# An antibody against a multi-ubiquitin domain protein

A tryptophan sits on a β-strand of the target, a multi-ubiquitin domain-containing protein from Actinomycetes, with isoleucines and acidic residues nearby. The binder is an antibody Fv. All structures here are computed, and each effect on binding is a judgment drawn from a modelled interface, not a measurement.

Target sequence: MSSSTAHNDKSNQSPHDHAPKPDQVRIIVNDQPVVLNGPHQTGASIKQAAISQGVPIQPDFVLSEIRPNGHQKVIPDDARVTLKDGDEFWAIPGDDNS

Starting antibody: VH: QVQLQESGPGLVKPSETLSLTCTVSGGSISSDYHSWGWIRQPPGKGLEWIGSIFFGTFTFYNPSLKSRVTISVDTSKNQFSLKMNSMTAADTAVYYCARLPPSSPFFSSVLQKSKEAYWGQGTLVTVSS VL: QSALTQPPSVSGAPGQRVAISCTGSSADVPVGAAIHWYQQLPRTAPKLLIYGRNNRASGVPDRFSGSQSGTSASLVITGLQPEDEADYFCQSRAPGGGGKVFGTGTKVTVL

A model of the two together, with the target as the first chain:
Amino acid sequence: MSSSTAHNDKSNQSPHDHAPKPDQVRIIVNDQPVVLNGPHQTGASIKQAAISQGVPIQPDFVLSEIRPNGHQKVIPDDARVTLKDGDEFWAIPGDDNS
Amino acid sequence: QVQLQESGPGLVKPSETLSLTCTVSGGSISSDYHSWGWIRQPPGKGLEWIGSIFFGTFTFYNPSLKSRVTISVDTSKNQFSLKMNSMTAADTAVYYCARLPPSSPFFSSVLQKSKEAYWGQGTLVTVSS
Amino acid sequence: QSALTQPPSVSGAPGQRVAISCTGSSADVPVGAAIHWYQQLPRTAPKLLIYGRNNRASGVPDRFSGSQSGTSASLVITGLQPEDEADYFCQSRAPGGGGKVFGTGTKVTVL
Repeated sequence: MSSSTAHNDKSNQSPHDHAPKPDQVRIIVNDQPVVLNGPHQTGASIKQAAISQGVPIQPDFVLSEIRPNGHQKVIPDDARVTLKDGDEFWAIPGDDNS
Repeated sequence: QVQLQESGPGLVKPSETLSLTCTVSGGSISSDYHSWGWIRQPPGKGLEWIGSIFFGTFTFYNPSLKSRVTISVDTSKNQFSLKMNSMTAADTAVYYCARLPPSSPFFSSVLQKSKEAYWGQGTLVTVSS
Repeated sequence: QSALTQPPSVSGAPGQRVAISCTGSSADVPVGAAIHWYQQLPRTAPKLLIYGRNNRASGVPDRFSGSQSGTSASLVITGLQPEDEADYFCQSRAPGGGGKVFGTGTKVTVL
């Protein structure tokens, strides 16, 4: 990971009474908050959590991590991902007939 | 209707810290699906994003300013604040607080197609001895 | 710091059509990113004009329209009127989680 975000933490989060439970991770999918149980997930499980939490995407959308340097990295359904609070993902329809 | 108002000093001495507060009415800064940001505009120049807070919890900063900027939230007062250290004359600008639209696609029905104000009126901050 | 590229100025006579381009890198306009447009009248705060590529904000006349293809977008004003004389900025994301970037700005002059 070549991102500088993890080592230069400038996050100012609210007081602890809204903090996630100890083993939960809060991420951002399509600019919406998504909570997962534990940091070890897959591309498919991230999308499923987003769907169940009201993000209007479909299981066949292409998930990408939006890295702090602005580069997108595609996350296949079976790829393993270790999540951190505030990790940013976008899910968009796949490109067919382009 | 969401409205934003900046408050803070209009004059700051070089090397000192700028402290500004944005008071939000008509909406909650900790509610889902919105980001709240600070943007500045030097006289006669373009807009520069300083930083934002998402969902009242995640703060993100312009990398060129990150070492000297802190954004914080007071949810009980529905306010978010900017502190910027080590001010210089180059930091003289109008400072705005704003609710910014999402950058991503497929945002839920809470995407604001709103006629509400997205920006405060701005406050001029002059850095001078 | 990055910025989306816009022409510094465009001009037109009343009733004419003007177009403003906005171009960014793939880092500033990742696949799926929407470009927004703001109007800034003299000595006022920017006002959202076009959001999500081509949606007009509340109260914005039909003569304003937006389009986007990949990392490039265009704002078109038809039937140009004197009150359209303003600065126009596009906006997308920038590096950094949740980052935002503005275009360099375009002054529209009504002749």

Numbering runs sequentially along each chain, without an antibody numbering scheme. Antibody residues are marked heavy or light, and all others belong to the target.

In the starting model, CDR-H3, CDR-L1 and CDR-L3 converge on the tryptophan, Trp90, while CDR-H1 and CDR-H2 cover Ile28, Gln32 and Pro33. Each step modifies the current lead, the best design so far, and is compared with it.

## Step 1: light Gly97Leu

Light Gly97Leu leaves predicted affinity essentially unchanged. The CDR-L3 glycine only grazes Pro68 and Glu88, whereas leucine rests against Pro68. However, the antibody moves and light Pro95 loses Asn69, perhaps cancelling the gain. The starting design remains the lead.

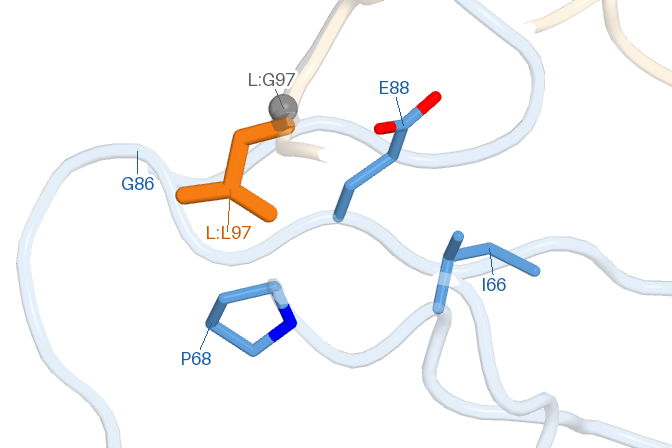
Light Gly97Leu near Pro68 and Glu88, with the old side chain gray, the new one orange and target residues blue. The close-ups each come from a single predicted structure, whose polar contacts are dashed; only those that persist from model to model count as bonds in the text.

## Step 2: heavy Pro102Lys/Ser104Leu, light Gly32Ser

This combination is predicted to diminish binding sharply. In the lead, heavy Pro102 touches Asp31, heavy Ser104 lies against Asn30 and Trp90 with a backbone hydrogen bond to Asp31, and light Gly32 skims Trp90 and Ile92. The variant yields no reliable complex. Crowding is plausible, but no single substitution can be blamed.

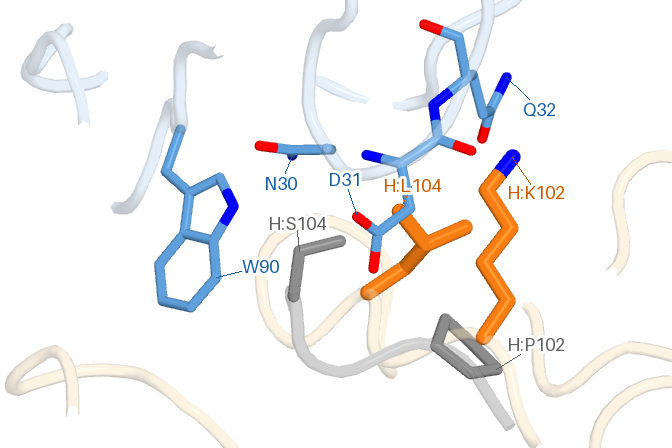
Heavy Pro102Lys/Ser104Leu overlaid on the lead's pose, beside Asn30, Asp31 and Trp90.

## Step 3: heavy Ser104Glu

Heavy Ser104Glu alone is strongly disfavored by the calculation, and again no dependable binding geometry emerges. The space between Asn30, Asp31 and Trp90 probably cannot hold a larger residue, and a carboxylate beside Asp31 would add repulsion.

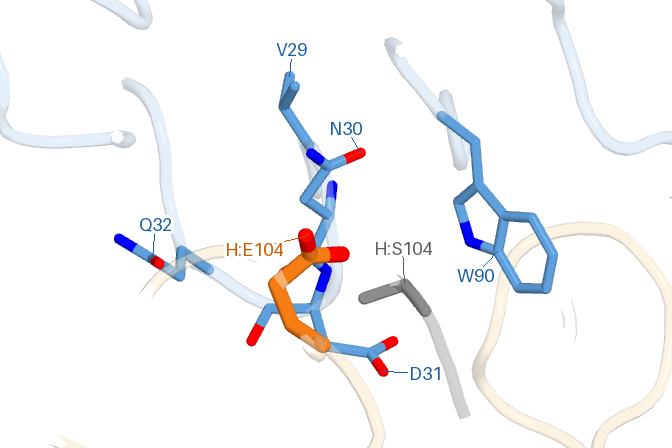
Heavy Ser104Glu overlaid on the lead's pose, among Asn30, Asp31 and Trp90.

## Step 4: heavy Tyr33Arg/Phe106Arg/Phe107Leu

With these substitutions, predicted affinity falls steeply. Three aromatic contacts are at stake: heavy Tyr33 with Gln32 and Pro33, heavy Phe107 with Gln32, and heavy Phe106 with Phe61, Ile92 and Pro93. The variant cannot be placed with confidence. Arginine seems ill suited to that last, nonpolar patch, though its effect is not isolated.

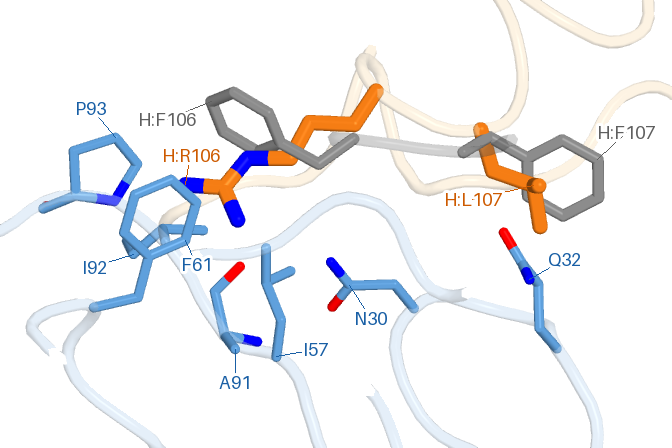
Heavy Phe106Arg/Phe107Leu overlaid on the lead's pose, near Gln32, Phe61, Ile92 and Pro93.

## Step 5: heavy Tyr33Ser/Gly56Asp, light Pro30Ile

This variant is expected to be a stronger binder and becomes the current lead. Light Ile30 keeps the proline's contact with Trp90 and trades Gln72 for Ile66. Heavy Ser33 retains Pro33 but not Gln32, and heavy position 56 makes no consistent contact before or after.

The antibody resettles, giving up some contacts, including the backbone hydrogen bond from heavy Ser104 to Asp31. Better hydrophobic packing by light Ile30 may explain the gain, but the three substitutions are not separated.

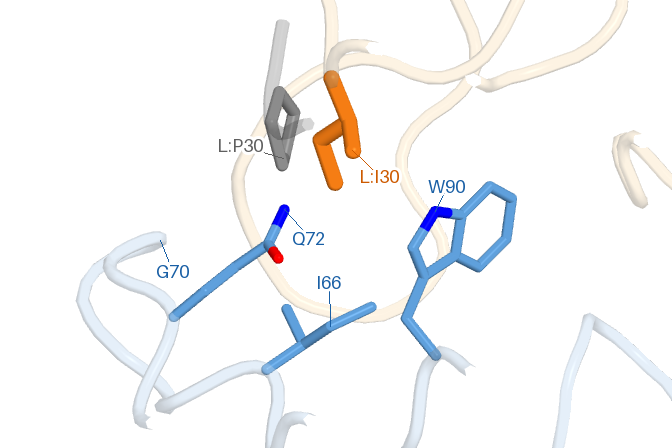
Light Pro30Ile with Ile66, Gln72 and Trp90.

## Step 6: light Arg93Phe

Light Arg93Phe is predicted to bind more weakly. The arginine forms a salt bridge with Glu88, while phenylalanine finds no lasting partner and the binding geometry changes. Losing the charge pair is the likely cost.

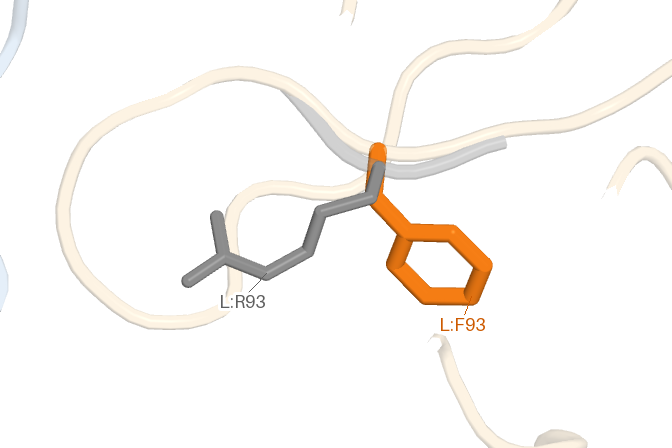
Light Arg93Phe, with the lead overlaid on the new pose and no target residue near enough to draw.

## Step 7: light Pro95Thr

The calculation is indifferent to light Pro95Thr, so the lead stands. Threonine meets Gly70 just as proline does, suggesting that this contact does not require the ring.

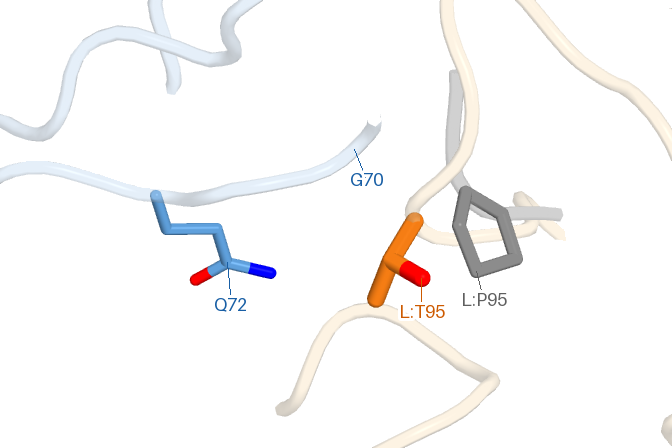
Light Pro95Thr beside Gly70 and Gln72.

## Step 8: heavy Lys113Gln, light Ile30Met/Arg93Val

Predicted affinity falls with this set. Light Met30 keeps Ile66 and Trp90 and adds Gln72, and heavy Gln113 brushes Gly54 and Pro56 where lysine had no regular partner. As the antibody adjusts, heavy Phe54 gains Pro33 and heavy Pro102 gains Gln32.

Light Val93, however, gives up the Glu88 salt bridge for a faint touch on Trp90. Given step 6, that loss probably outweighs the additions.

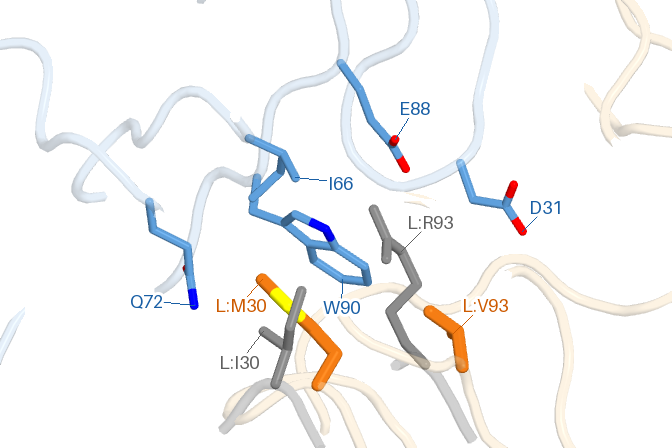
Light Ile30Met/Arg93Val with Ile66, Gln72, Glu88 and Trp90.

## Step 9: light Pro95Tyr

Light Pro95Tyr is predicted to bind about as tightly as the lead and is not kept. Contact with Gly70 fades, while light Gly96 gains a main-chain hydrogen bond with Pro68. The position appears tolerant of quite different side chains.

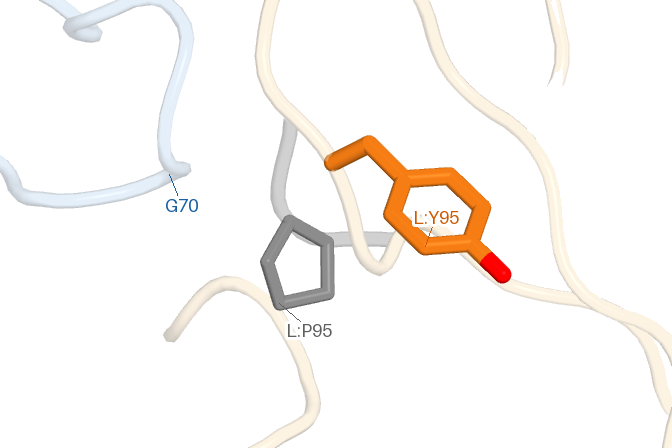
Light Pro95Tyr near Gly70.

## Step 10: heavy Pro102Lys/Lys113Gln, light Gly32Ser

This design is expected to be a much weaker binder, and no credible complex is found. In the lead, heavy Pro102 meets Asp31, light Gly32 lies at the edge of Trp90, and heavy Lys113 has no steady partner. Heavy Pro102Lys and light Gly32Ser also appear in step 2, so suspicion falls on one or both, perhaps through altered loop shape.

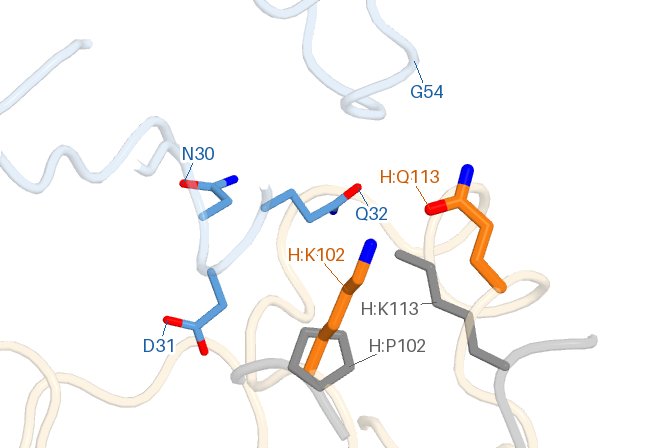
Heavy Pro102Lys/Lys113Gln overlaid on the lead's pose, with Asp31, Gln32 and Gly54.

## Step 11: heavy Ser108Ile

Heavy Ser108Ile is predicted to diminish binding greatly. The serine only just reaches Pro56, yet with isoleucine the antibody has no trustworthy placement. So slight a contact does not explain the result, though a bulky, branched residue may distort CDR-H3.

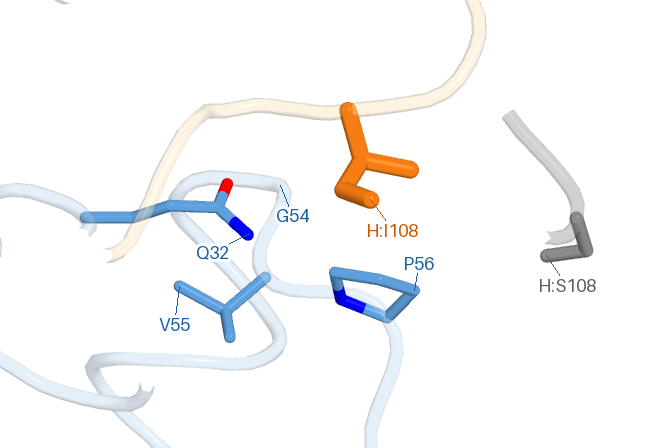
Heavy Ser108Ile overlaid on the lead's pose, near Val55 and Pro56.

## Step 12: heavy Ser31Met/Lys113Ser, light Ala33Tyr

The calculation disfavors this trio. Neither heavy position holds the target before or after. Light Ala33 sits against Trp90, whereas tyrosine lies against Gly70 and hydrogen-bonds to its backbone, with the antibody docked differently. The ring may be too large for the alanine's place.

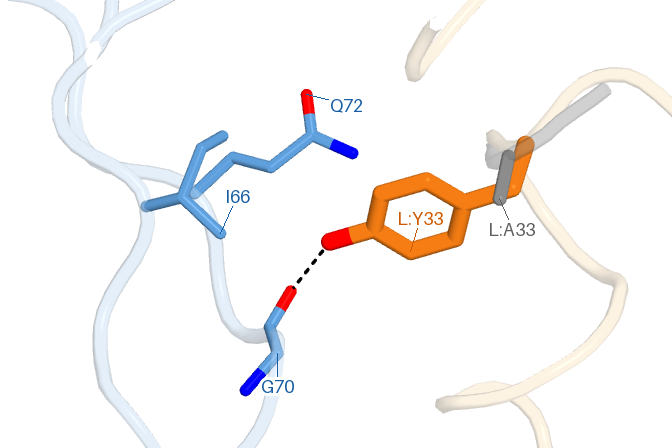
Light Ala33Tyr near Ile66, Gly70 and Gln72, with the lead overlaid on the new pose.

## Step 13: heavy Phe60Tyr

Heavy Phe60Tyr is predicted to boost binding and is carried forward. Its own contact with Ile28 dwindles, but the antibody repositions so that heavy Ser33 and heavy Phe54 reach Gln32, and heavy Thr57 reaches Arg26. The hydroxyl's benefit therefore seems indirect.

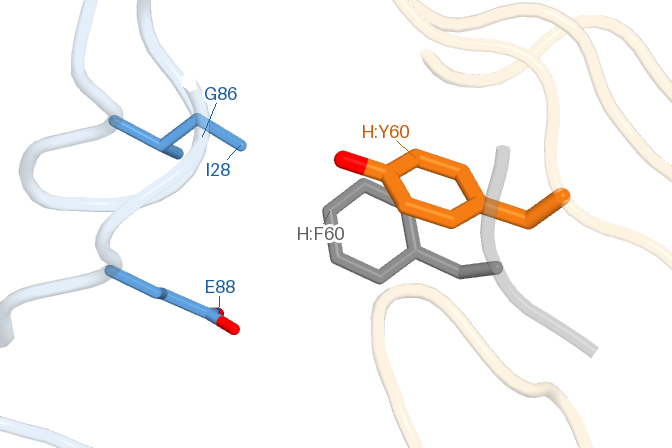
Heavy Phe60Tyr with Ile28, Gly86 and Glu88.

## Step 14: light Gly97Leu

On this background, light Gly97Leu is predicted to bind more tightly and joins the lead. As in step 1, leucine turns a glancing approach to Pro68 into nonpolar packing, but now no other contact is lost. Its value apparently depends on how the rest of the antibody is seated.

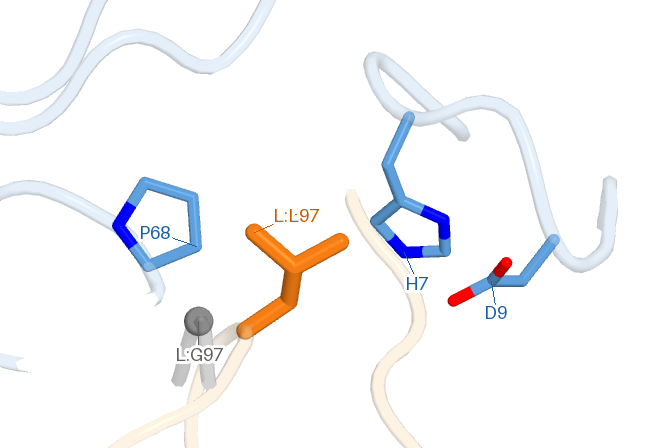
Light Gly97Leu near His7, Asp9 and Pro68, with the previous lead overlaid on the new pose.

## Step 15: heavy Phe58Ile

Predicted affinity falls with heavy Phe58Ile. Phenylalanine spans Arg26, Ile28 and Gly86, while isoleucine loses Ile28 and scarcely reaches the other two. Hydrophobicity alone seems insufficient without the broad, flat ring.

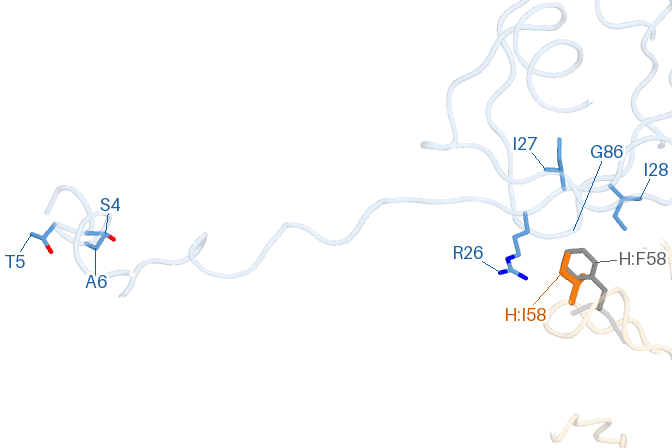
Heavy Phe58Ile with Arg26, Ile28 and Gly86.

## Step 16: heavy Thr57Leu/Ser104Asn, light Ala33Met

These substitutions are strongly disfavored by the calculation. Heavy Ser104, which in this lead hydrogen-bonds to Asp31 through both backbone and side chain, gives way to an asparagine that contacts only Trp90. Heavy Leu57 loosens the threonine's hold on Arg26, and light Met33 stays on Trp90.

The antibody slides, gaining contacts with Ile28 and Trp90 but losing others with Gln32 and Pro33. Enlarging heavy Ser104 is a likely contributor, as step 3 suggests.

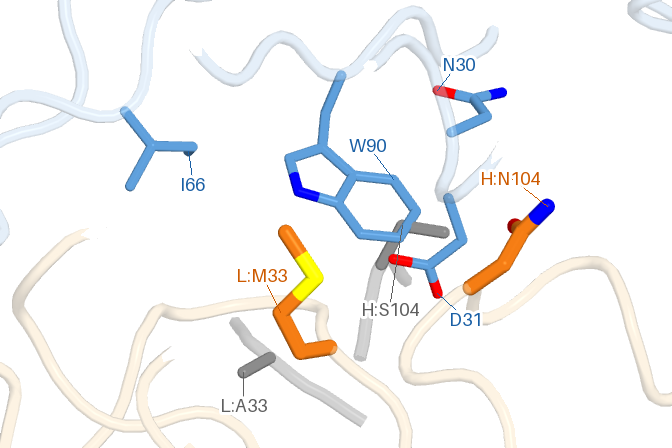
Heavy Ser104Asn and light Ala33Met with Asn30, Asp31, Ile66 and Trp90.

## Step 17: heavy Phe58Tyr

Heavy Phe58Tyr is expected to be a far weaker binder. Tyrosine keeps Arg26 and Gly86 but, like isoleucine, loses Ile28. The disturbance spreads, parting heavy Ser33 from Gln32, heavy Pro105 from Ile92 and heavy Leu111 from Pro56. The hydroxyl presumably cannot fit without displacing the ring.

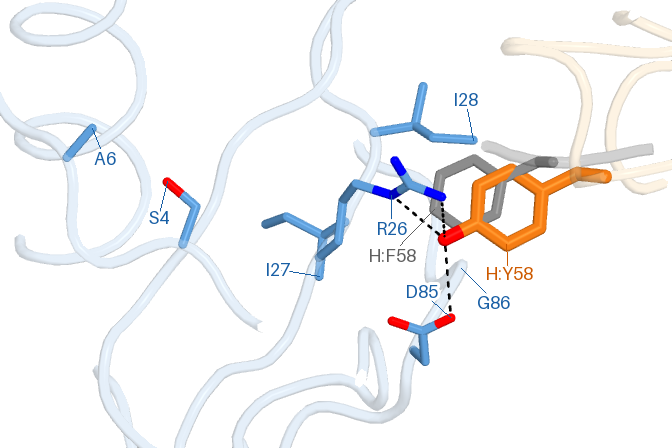
Heavy Phe58Tyr with Arg26, Ile28, Asp85 and Gly86.

## The resulting design

The best design is the lead from step 14, carrying heavy Tyr33Ser/Gly56Asp/Phe60Tyr and light Pro30Ile/Gly97Leu. It is predicted to bind far more tightly than the starting antibody. Its interface is modelled with confidence and includes a hydrogen bond from heavy Asp56 to His18.

Final antibody: VH: QVQLQESGPGLVKPSETLSLTCTVSGGSISSDSHSWGWIRQPPGKGLEWIGSIFFDTFTYYNPSLKSRVTISVDTSKNQFSLKMNSMTAADTAVYYCARLPPSSPFFSSVLQKSKEAYWGQGTLVTVSS VL: QSALTQPPSVSGAPGQRVAISCTGSSADVIVGAAIHWYQQLPRTAPKLLIYGRNNRASGVPDRFSGSQSGTSASLVITGLQPEDEADYFCQSRAPGLGGKVFGTGTKVTVL

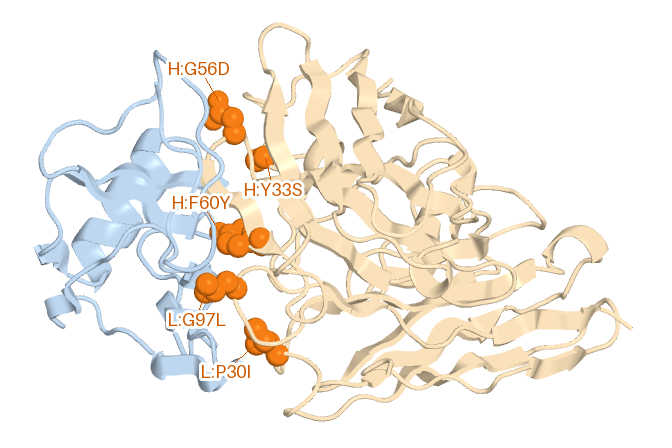
The final complex, with the target pale blue, the antibody pale orange and substituted side chains as orange spheres.

## What the target wants

Around Trp90 and Asp31, the predictions favor small residues: serine at heavy 104 for hydrogen bonding, with heavy Pro102, light Gly32 and light Ala33 left in place, although those three are changed only in combinations. They also favor arginine at light 93 opposite Glu88, and phenylalanine at heavy 58 across Arg26, Ile28 and Gly86.

The best models cover the nonpolar patches with nonpolar side chains: heavy Phe106 on Phe61 and Pro93, light Ile30 on Ile66 and Trp90, and light Leu97 on Pro68. Tyrosine is preferred at heavy 60, and light 95 is permissive.

The calculations argue against adding bulk at heavy 104 or 108, removing the positive charge at light 93, and either replacing or hydroxylating the ring at heavy 58.